Biochemist: A tyrosine on one of the target's helices sits among several residues of our 88-residue minibinder. The target is a TonB family protein from Sporocytophaga.

Target sequence: MHKIVFTASFLMFSSVVSFSQTSNKNFAVSKTKETSYVNGEDDLYGFIFKHLKYSEEAKAKKIEGEVMVSFFVEKDSSITNIKILRDMGYGCGDSIRALFKNIKYVPAQENGVAVRSNVMVNIPVRSH

Starting binder: MEIPRPRKRGSIEGRFYVRLPGKRPRLVRVRAVGYDPEDLRRPPMLFITVTNPEEEEEEDEEEASRLELLIHDRARELLDEEEEEEAQ

Folding the sequences together gives this model.
Amino acid sequence: MHKIVFTASFLMFSSVVSFSQTSNKNFAVSKTKETSYVNGEDDLYGFIFKHLKYSEEAKAKKIEGEVMVSFFVEKDSSITNIKILRDMGYGCGDSIRALFKNIKYVPAQENGVAVRSNVMVNIPVRSH
Amino acid sequence: MEIPRPRKRGSIEGRFYVRLPGKRPRLVRVRAVGYDPEDLRRPPMLFITVTNPEEEEEEDEEEASRLELLIHDRARELLDEEEEEEAQ
């Protein structure tokens, strides 16, 4: 399956739209607060490093790679729709999914109002 | 046993039009932040967020995943380009 050709063409066309370099066009200036892990993203890395379990096969083969997870942070802080977008096998994706079921995030805000966010995290993994 | 603390390496923020084949273009507001682990032999951890995304009733799960991958891959390219520029 050669899906790369379509993706490359799509990226070339879609990425041309100008970067927004100014404030929002709305008269009431919006203030955006980004969604974040409750203890900050650098602490999330440490949490994953400490708690991610590797299969015996992963340890024996000394795997290194990345796992990409996506999820939504809802207005009420709940985490929904956890998906593994890229897995490297050896049970890594399932282990990451299990960790993210209990992770606490702070929802994003626009003008002081909580809004839904889509979060994608590319997580380095190393079994050795 | 000390837990490693990554360093923030950089961030990008912007609005992009993204388009899946056969679909209308969508404007997404993207922020991406990269963190390098203390052990630099590991690849960086990347956080990519889309705040208040548009809702599409016709979008199925497979299309949503493709869009997420597209956004991630584009954001990673931009972060990598910024890092190369700083290294000069």
């Amino acid at each position: 399956m050669h899906k790369i050709v379509f993706t490359a063409s799509f990226l070339m066309f879609s990425s041309v739209v100008s970067f927004s370099q100014t404030s929002n066009k709305n008269f009431a200036v919006s203030k955006t607060k980004e969604t974040s892990y409750v203890n900050g993203e650098d602490d999330l890395y440490g949490f994953i490093f400490k708690h991610l379990k590797y299969s015996e096969e992963a340890k024996a083969k000394k795997i290194e790679g990345e796992v990409m997870v996506s999820f939504f942070v809802e207005k009420d802080s709940s985490i929904t729709n956890i998906k593994i977008l890229r897995d490297m096998g050896y049970g890594c994706g399932d282990s990451i999914r299990a960790l993210f079921k209990n992770i606490k995030y702070v929802p994003a805000q626009e003008n002081g109002v909580a809004v839904r966010s889509n979060v994608m995290v590319n997580i380095p993994v190393r079994s050795h | 046993m000390e837990i490693p603390r990554p360093r923030k390496r950089g961030s990008i923020e912007g609005r992009f039009y993204v388009r899946l084949p056969g679909k209308r273009p969508r404007l997404v507001r993207v922020r991406a932040v990269g963190y390098d682990p203390e052990d630099l032999r590991r690849p960086p951890m990347l956080f990519i967020t889309v705040t208040n995304p548009e809702e599409e009733e016709e979008e199925d799960e497979e299309e949503a995943s493709r869009l997420e991958l597209l956004i991630h891959d584009r954001a990673r390219e931009l972060l990598d380009e910024e890092e190369e520029e700083e290294a000069q």

Structural biologist: That is target Tyr45. Nearby, the binder's third strand pairs with the target strand running from Asn118 to Asn122, and the binder's helix lies across the target's sheet. All structures and outcomes here are computed, and none is backed by measurement.

Biochemist: Imagine a binder differing from this baseline only by L20I/R29N. How would its affinity compare?

Structural biologist: Binder loop residue Leu20 has no lasting contact, while Arg29, on the second strand, forms a salt bridge with target Glu110. Predicted affinity is far lower. Neither replacement engages the target. The lost bridge is the likely cause, though the swaps aren't separated.

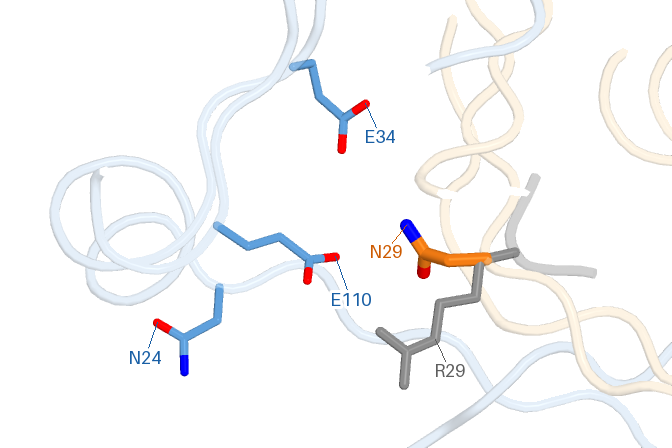
R29N near target Asn24, Glu34 and Glu110, with the old side chain gray, the new one orange and target residues blue. In every panel, a dashed line is a polar contact in that particular model; the discussion ignores those that don't recur across predictions.

Biochemist: Tighter or looser after M45L/I48Y?

Structural biologist: On the binder's third strand, Met45 nestles against target Tyr45, Ile48, Val121 and Pro124, and the binder's own Ile48 pairs with target Met120. Looser, the prediction says. The tyrosine keeps that pairing and adds target Met68, but the leucine loses Pro124 and the binder shifts. Methionine's flexible chain may fit better, or tyrosine may be too bulky.

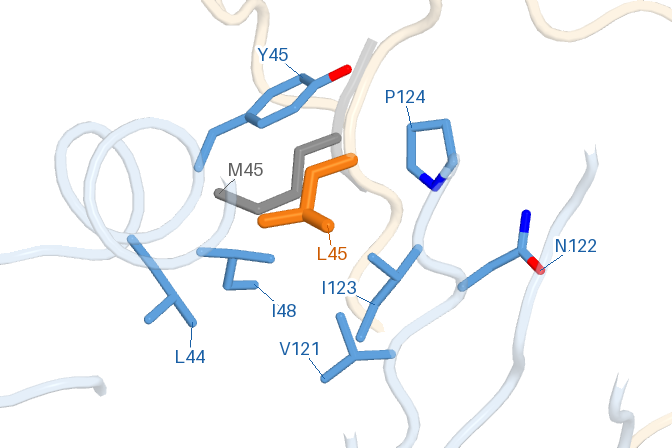
M45L among target Leu44, Tyr45, Ile48, Val121, Ile123 and Pro124.

Biochemist: Is M45Q/E61R tolerated without loss of affinity?

Structural biologist: Binder Met45 occupies that hydrophobic patch, and Glu61, on the helix, rests against target Lys83. No, the predicted loss is large. The binder moves, with glutamine hydrogen-bonding to target Tyr45 but leaving Ile48 and Val121, and arginine only grazing Asn81 and Lys83. Both lost hydrophobic packing and a positive charge near lysine could contribute.

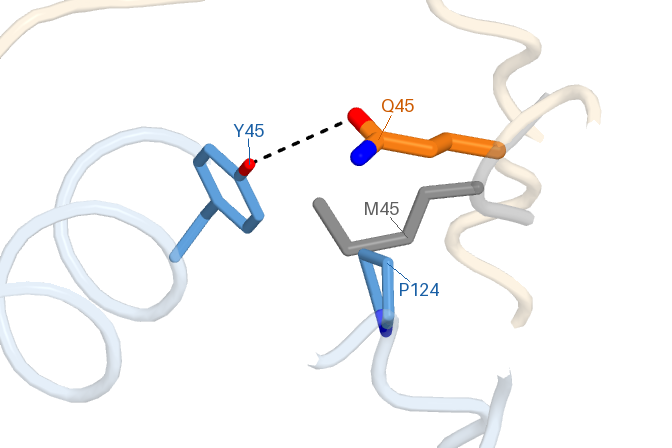
M45Q beside target Tyr45 and Pro124, with the old binder superimposed on the new pose.

Biochemist: What's the verdict on F47Y/V50H?

Structural biologist: Both are on the binder's pairing strand, where Phe47 contacts target Glu41, Leu44 and Val121, and Val50 makes a backbone hydrogen bond with target Asn118. Unfavourable, with weaker predicted binding. The new side chains hydrogen-bond to target Tyr105 and Asn118, but the binder shifts and its Asn52 loses a bond to Glu110. Accommodating larger polar groups may disturb the fit elsewhere.

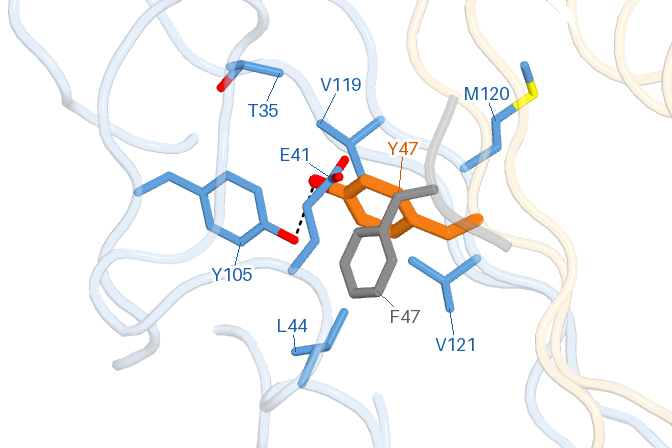
F47Y with target Glu41, Leu44, Tyr105, Val119 and Val121.

Biochemist: Is binding lost with R15K/Y17F?

Structural biologist: Arg15 and Tyr17, on the binder's first strand, only brush target Ser15, Val17 and Ser20. No, it's predicted to be preserved. The replacements skim target Ser14 and Phe13, so these conservative swaps probably have little to disrupt. The baseline stays.

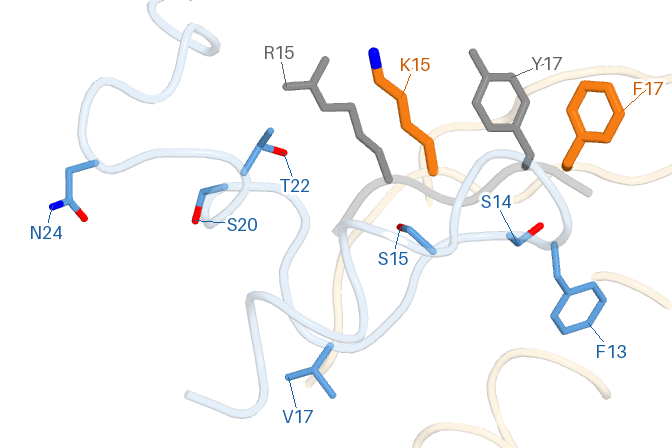
R15K/Y17F near target Phe13, Ser14, Ser15, Val17 and Ser20.

Biochemist: Before F47V/T49D goes on an order sheet, does it hurt binding?

Structural biologist: Binder Phe47 sits against target Glu41, Leu44 and Val121. Along the same strand, Thr49 hydrogen-bonds to target Glu34 and touches Thr35 and Val119. Yes, modelled binding suffers. Valine keeps only Val121, aspartate keeps only Thr35, and binder Asn52 loses its hold as the pose changes. Reduced packing and repulsion from Glu34 are both plausible causes.

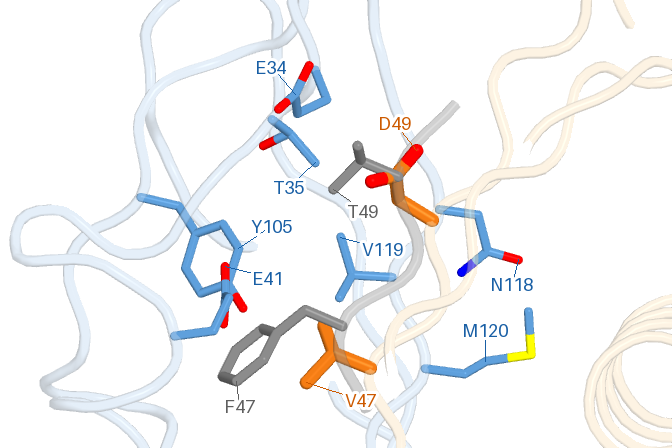
F47V/T49D with target Glu34, Thr35, Glu41 and Val119.

Biochemist: How would a version carrying R41D/L46I compare?

Structural biologist: Binder loop residue Arg41 lies near the similarly charged target Arg126, and Leu46, on the third strand, pairs with and leans on target Asn122. Expected affinity is comparable. Aspartate bridges to Arg126, while isoleucine retains only the backbone bond. The effects may cancel or both be small, and neither swap is kept.

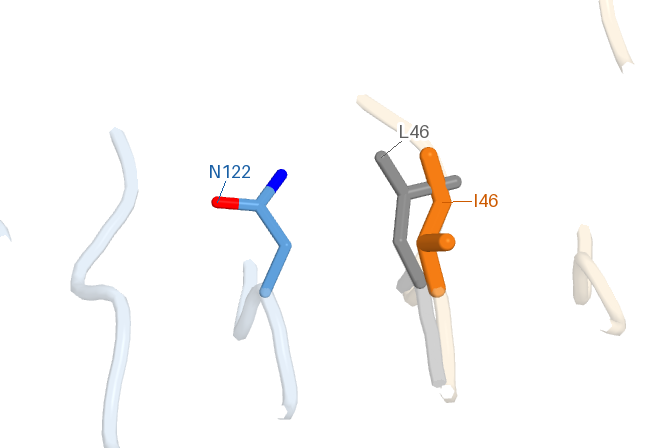
L46I beside target Asn122.

Biochemist: Does V50T/H72Y tighten or loosen binding?

Structural biologist: Binder Val50 pairs with target Asn118, and His72, on the helix, lies against target Met68 and Asn122. It's predicted to be much looser. Those contacts survive, and tyrosine adds a hydrogen bond to Asn122, so the local picture doesn't explain the drop. It may be indirect, since binder Leu46 loses its packing on Asn122, and binder Asn52 lets go of target Glu110 and Val115.

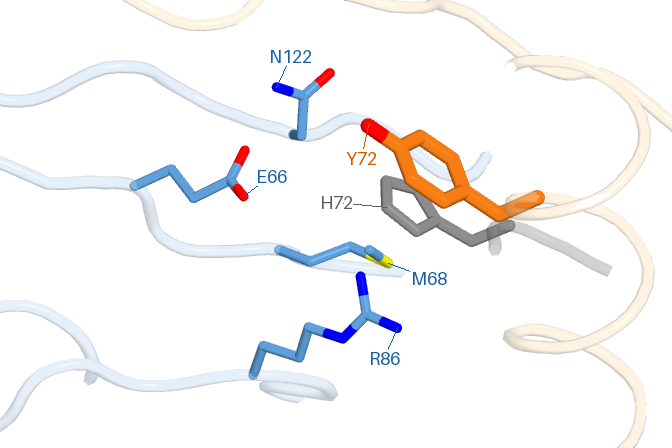
H72Y with target Glu66, Met68, Arg86 and Asn122.

Biochemist: Can the binder tolerate I3P/E13R?

Structural biologist: Ile3, in its opening loop, touches target Gly46 and Lys50, while Glu13, on its first strand, sits near another acid, target Glu34. Yes, and predicted affinity even improves. Arg13 forms a salt bridge with Glu34, and proline just grazes Gly46. Turning repulsion into attraction is a likely explanation, although this step isolates neither swap. Both enter the baseline.

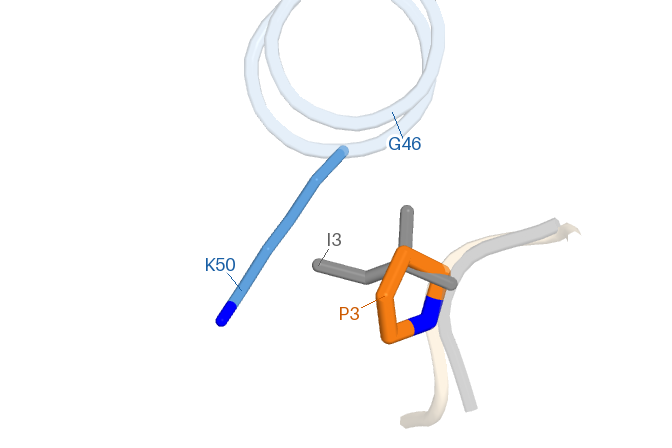
I3P beside target Gly46 and Lys50.

Biochemist: And the verdict on R42S/E61I?

Structural biologist: In this baseline, binder loop residue Arg42 lightly touches target Phe49, Pro124 and Arg126, and binder Glu61 bridges to target Lys83. Neutral, with computed binding about unchanged. Both replacements make only glancing contact, suggesting that this bridge is dispensable and that the earlier M45Q/E61R loss had another cause. Neither swap carries forward.

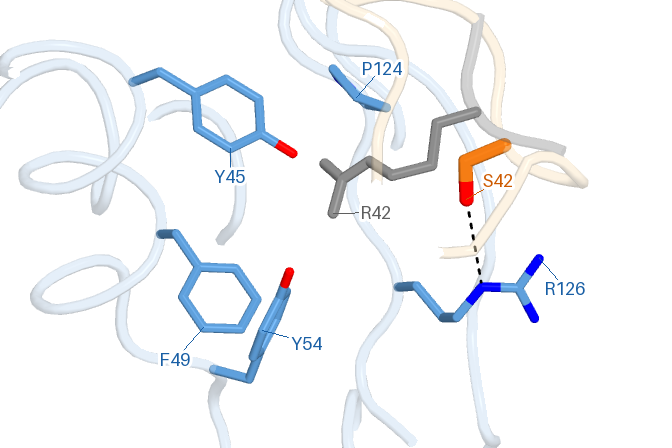
R42S near target Tyr45, Phe49, Pro124 and Arg126.

Biochemist: Does R41D/T49I cost any binding?

Structural biologist: Binder Arg41 still neighbours target Arg126, and binder Thr49 rests on target Thr35 and Val119. Yes, predicted binding declines. Aspartate scarcely reaches Arg126 this time, and isoleucine loses Val119. Since R41D appeared in a neutral pair, suspicion falls on position 49, where both replacements give up Val119, but that remains an inference.

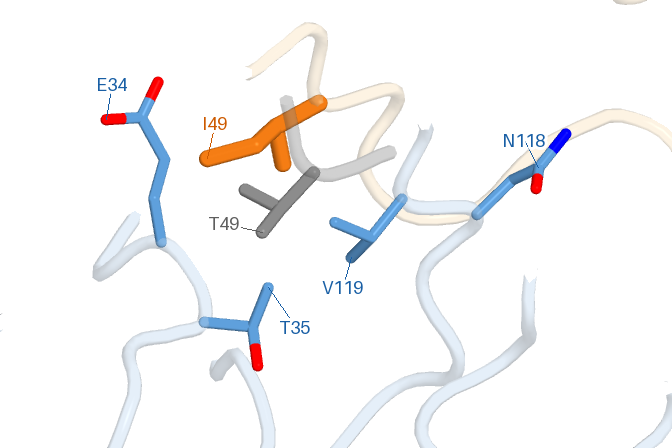
T49I with target Glu34, Thr35, Asn118 and Val119.

Biochemist: If I were ordering G14A/P37F, should I expect it to hurt?

Structural biologist: Gly14, on the binder's first strand, has no stable contact, and its loop residue Pro37 only skims target Tyr45. No, it's predicted to help. Alanine stays clear of the target, while Phe37 settles against target Tyr45 and Pro124. The ring plausibly extends the hydrophobic interface, though alanine might also steady its strand. Both swaps join the baseline.

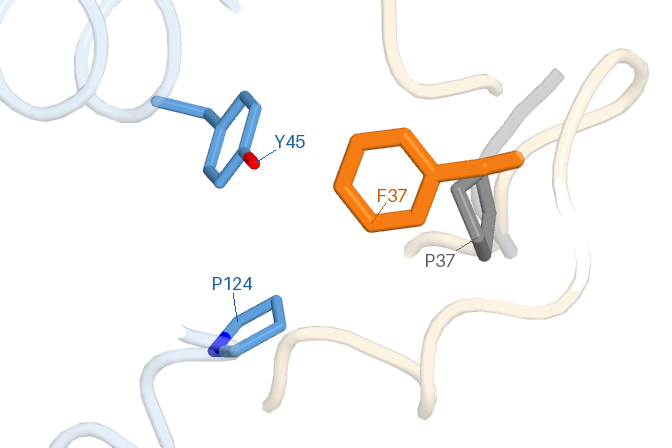
P37F beside target Tyr45 and Pro124, with the old binder overlaid on the new pose.

Biochemist: Picture that baseline with L27R/E59Y. How does affinity compare?

Structural biologist: Neither binder Leu27, on the second strand, nor Glu59, in a loop, holds the target. Modelled affinity is roughly unchanged. The replacements make no regular contact either, which probably explains it, and the baseline stands.

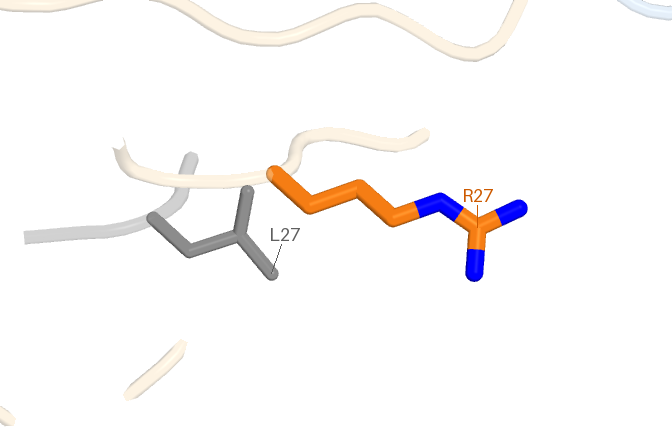
L27R, with no target residue near enough to draw.

Biochemist: Tighter or looser with L27R/E85A?

Structural biologist: Like Leu27, Glu85 near the end of the binder's helix is outside the interface. Neither, really, in the prediction. Arginine and alanine also stay off the target, so they presumably offer it nothing, and they aren't kept.

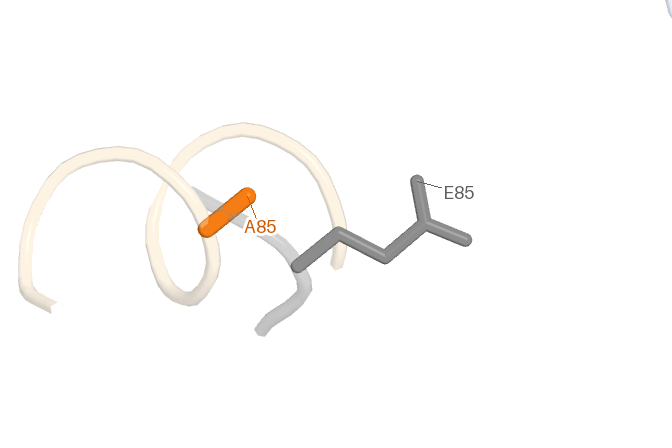
E85A, with no target residue within drawing range.

Biochemist: Is L27R/E84A tolerated?

Structural biologist: Binder Leu27 and helix residue Glu84 both lack a steady target partner. Yes, with predicted affinity about the same. Their replacements find no partner either, so charge here seems to matter little. The baseline is unchanged.

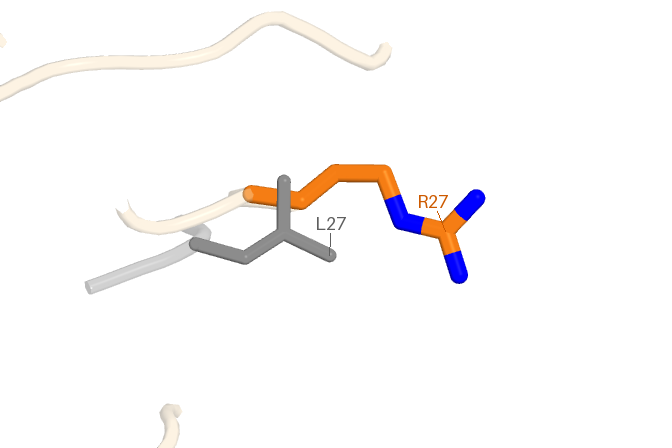
The L27R swap of this pair, with no target residue close enough to show.

Biochemist: What's your verdict on L27R/D36R?

Structural biologist: Leu27 and Asp36, both on the binder's second strand, make no consistent target contact. Neutral, with binding expected to hold. Neither arginine engages the target, suggesting that added positive charge does little without a partner. The baseline remains.

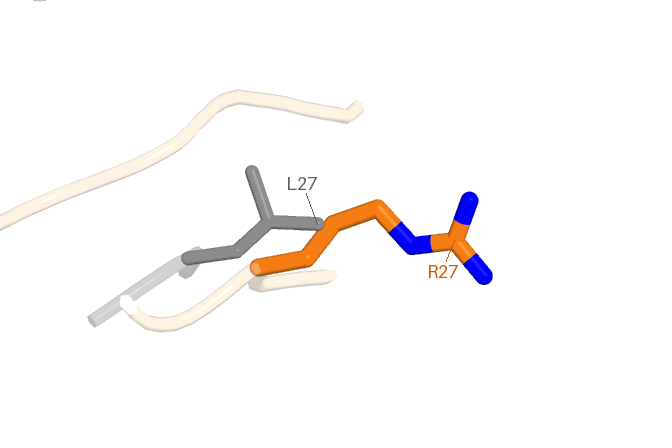
L27R in this variant, without any target residue near enough to appear.

Biochemist: Which design comes out best overall?

Structural biologist: The one carrying I3P/E13R/G14A/P37F, which is predicted to bind far better than the start and has a confidently modelled interface.

Its sequence: MEPPRPRKRGSIRARFYVRLPGKRPRLVRVRAVGYDFEDLRRPPMLFITVTNPEEEEEEDEEEASRLELLIHDRARELLDEEEEEEAQ

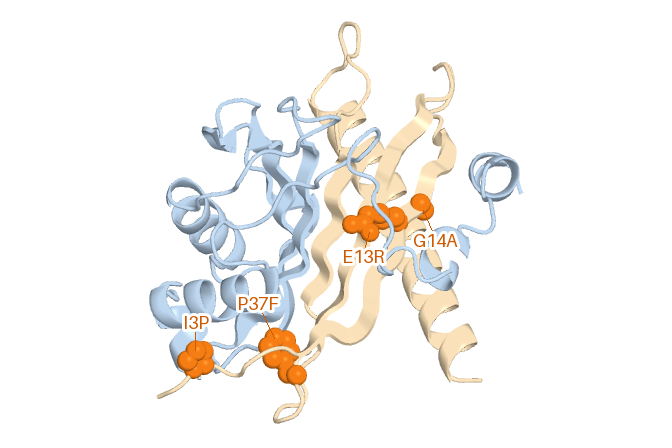
The whole final complex, with the target pale blue, the binder pale orange and the side chains that differ from the start as orange spheres.

Biochemist: So what does this target want from a binder?

Structural biologist: The predictions favour a strand whose residues 46, 48 and 50 pair with the backbone of target Asn122, Met120 and Asn118. That strand presents flexible, nonpolar Met45 and aromatic Phe47 to the patch around target Leu44, Tyr45 and Val121, and keeps the small Thr49. An aromatic ring at binder position 37 appears to extend the packing over target Tyr45 and Pro124.

Around that core, they favour complementary charges, with binder Arg5, Arg13 and Arg29 facing target Asp42, Glu34 and Glu110, and binder Glu68 and Asp73 facing target Lys83 and Arg86, although positions 5, 68 and 73 are never varied. Binder Asn52 appears to secure the strand's end, and His72 covers target Met68 and Asn122.

Because the swaps come in pairs, the cautions are tentative. The predictions argue against removing binder Arg29, replacing Met45 or Thr49, making Phe47 smaller or more polar, and adding bulk at 48, 50 or 72. An extra hydrogen bond doesn't appear to repay disturbing the fit along the paired strand.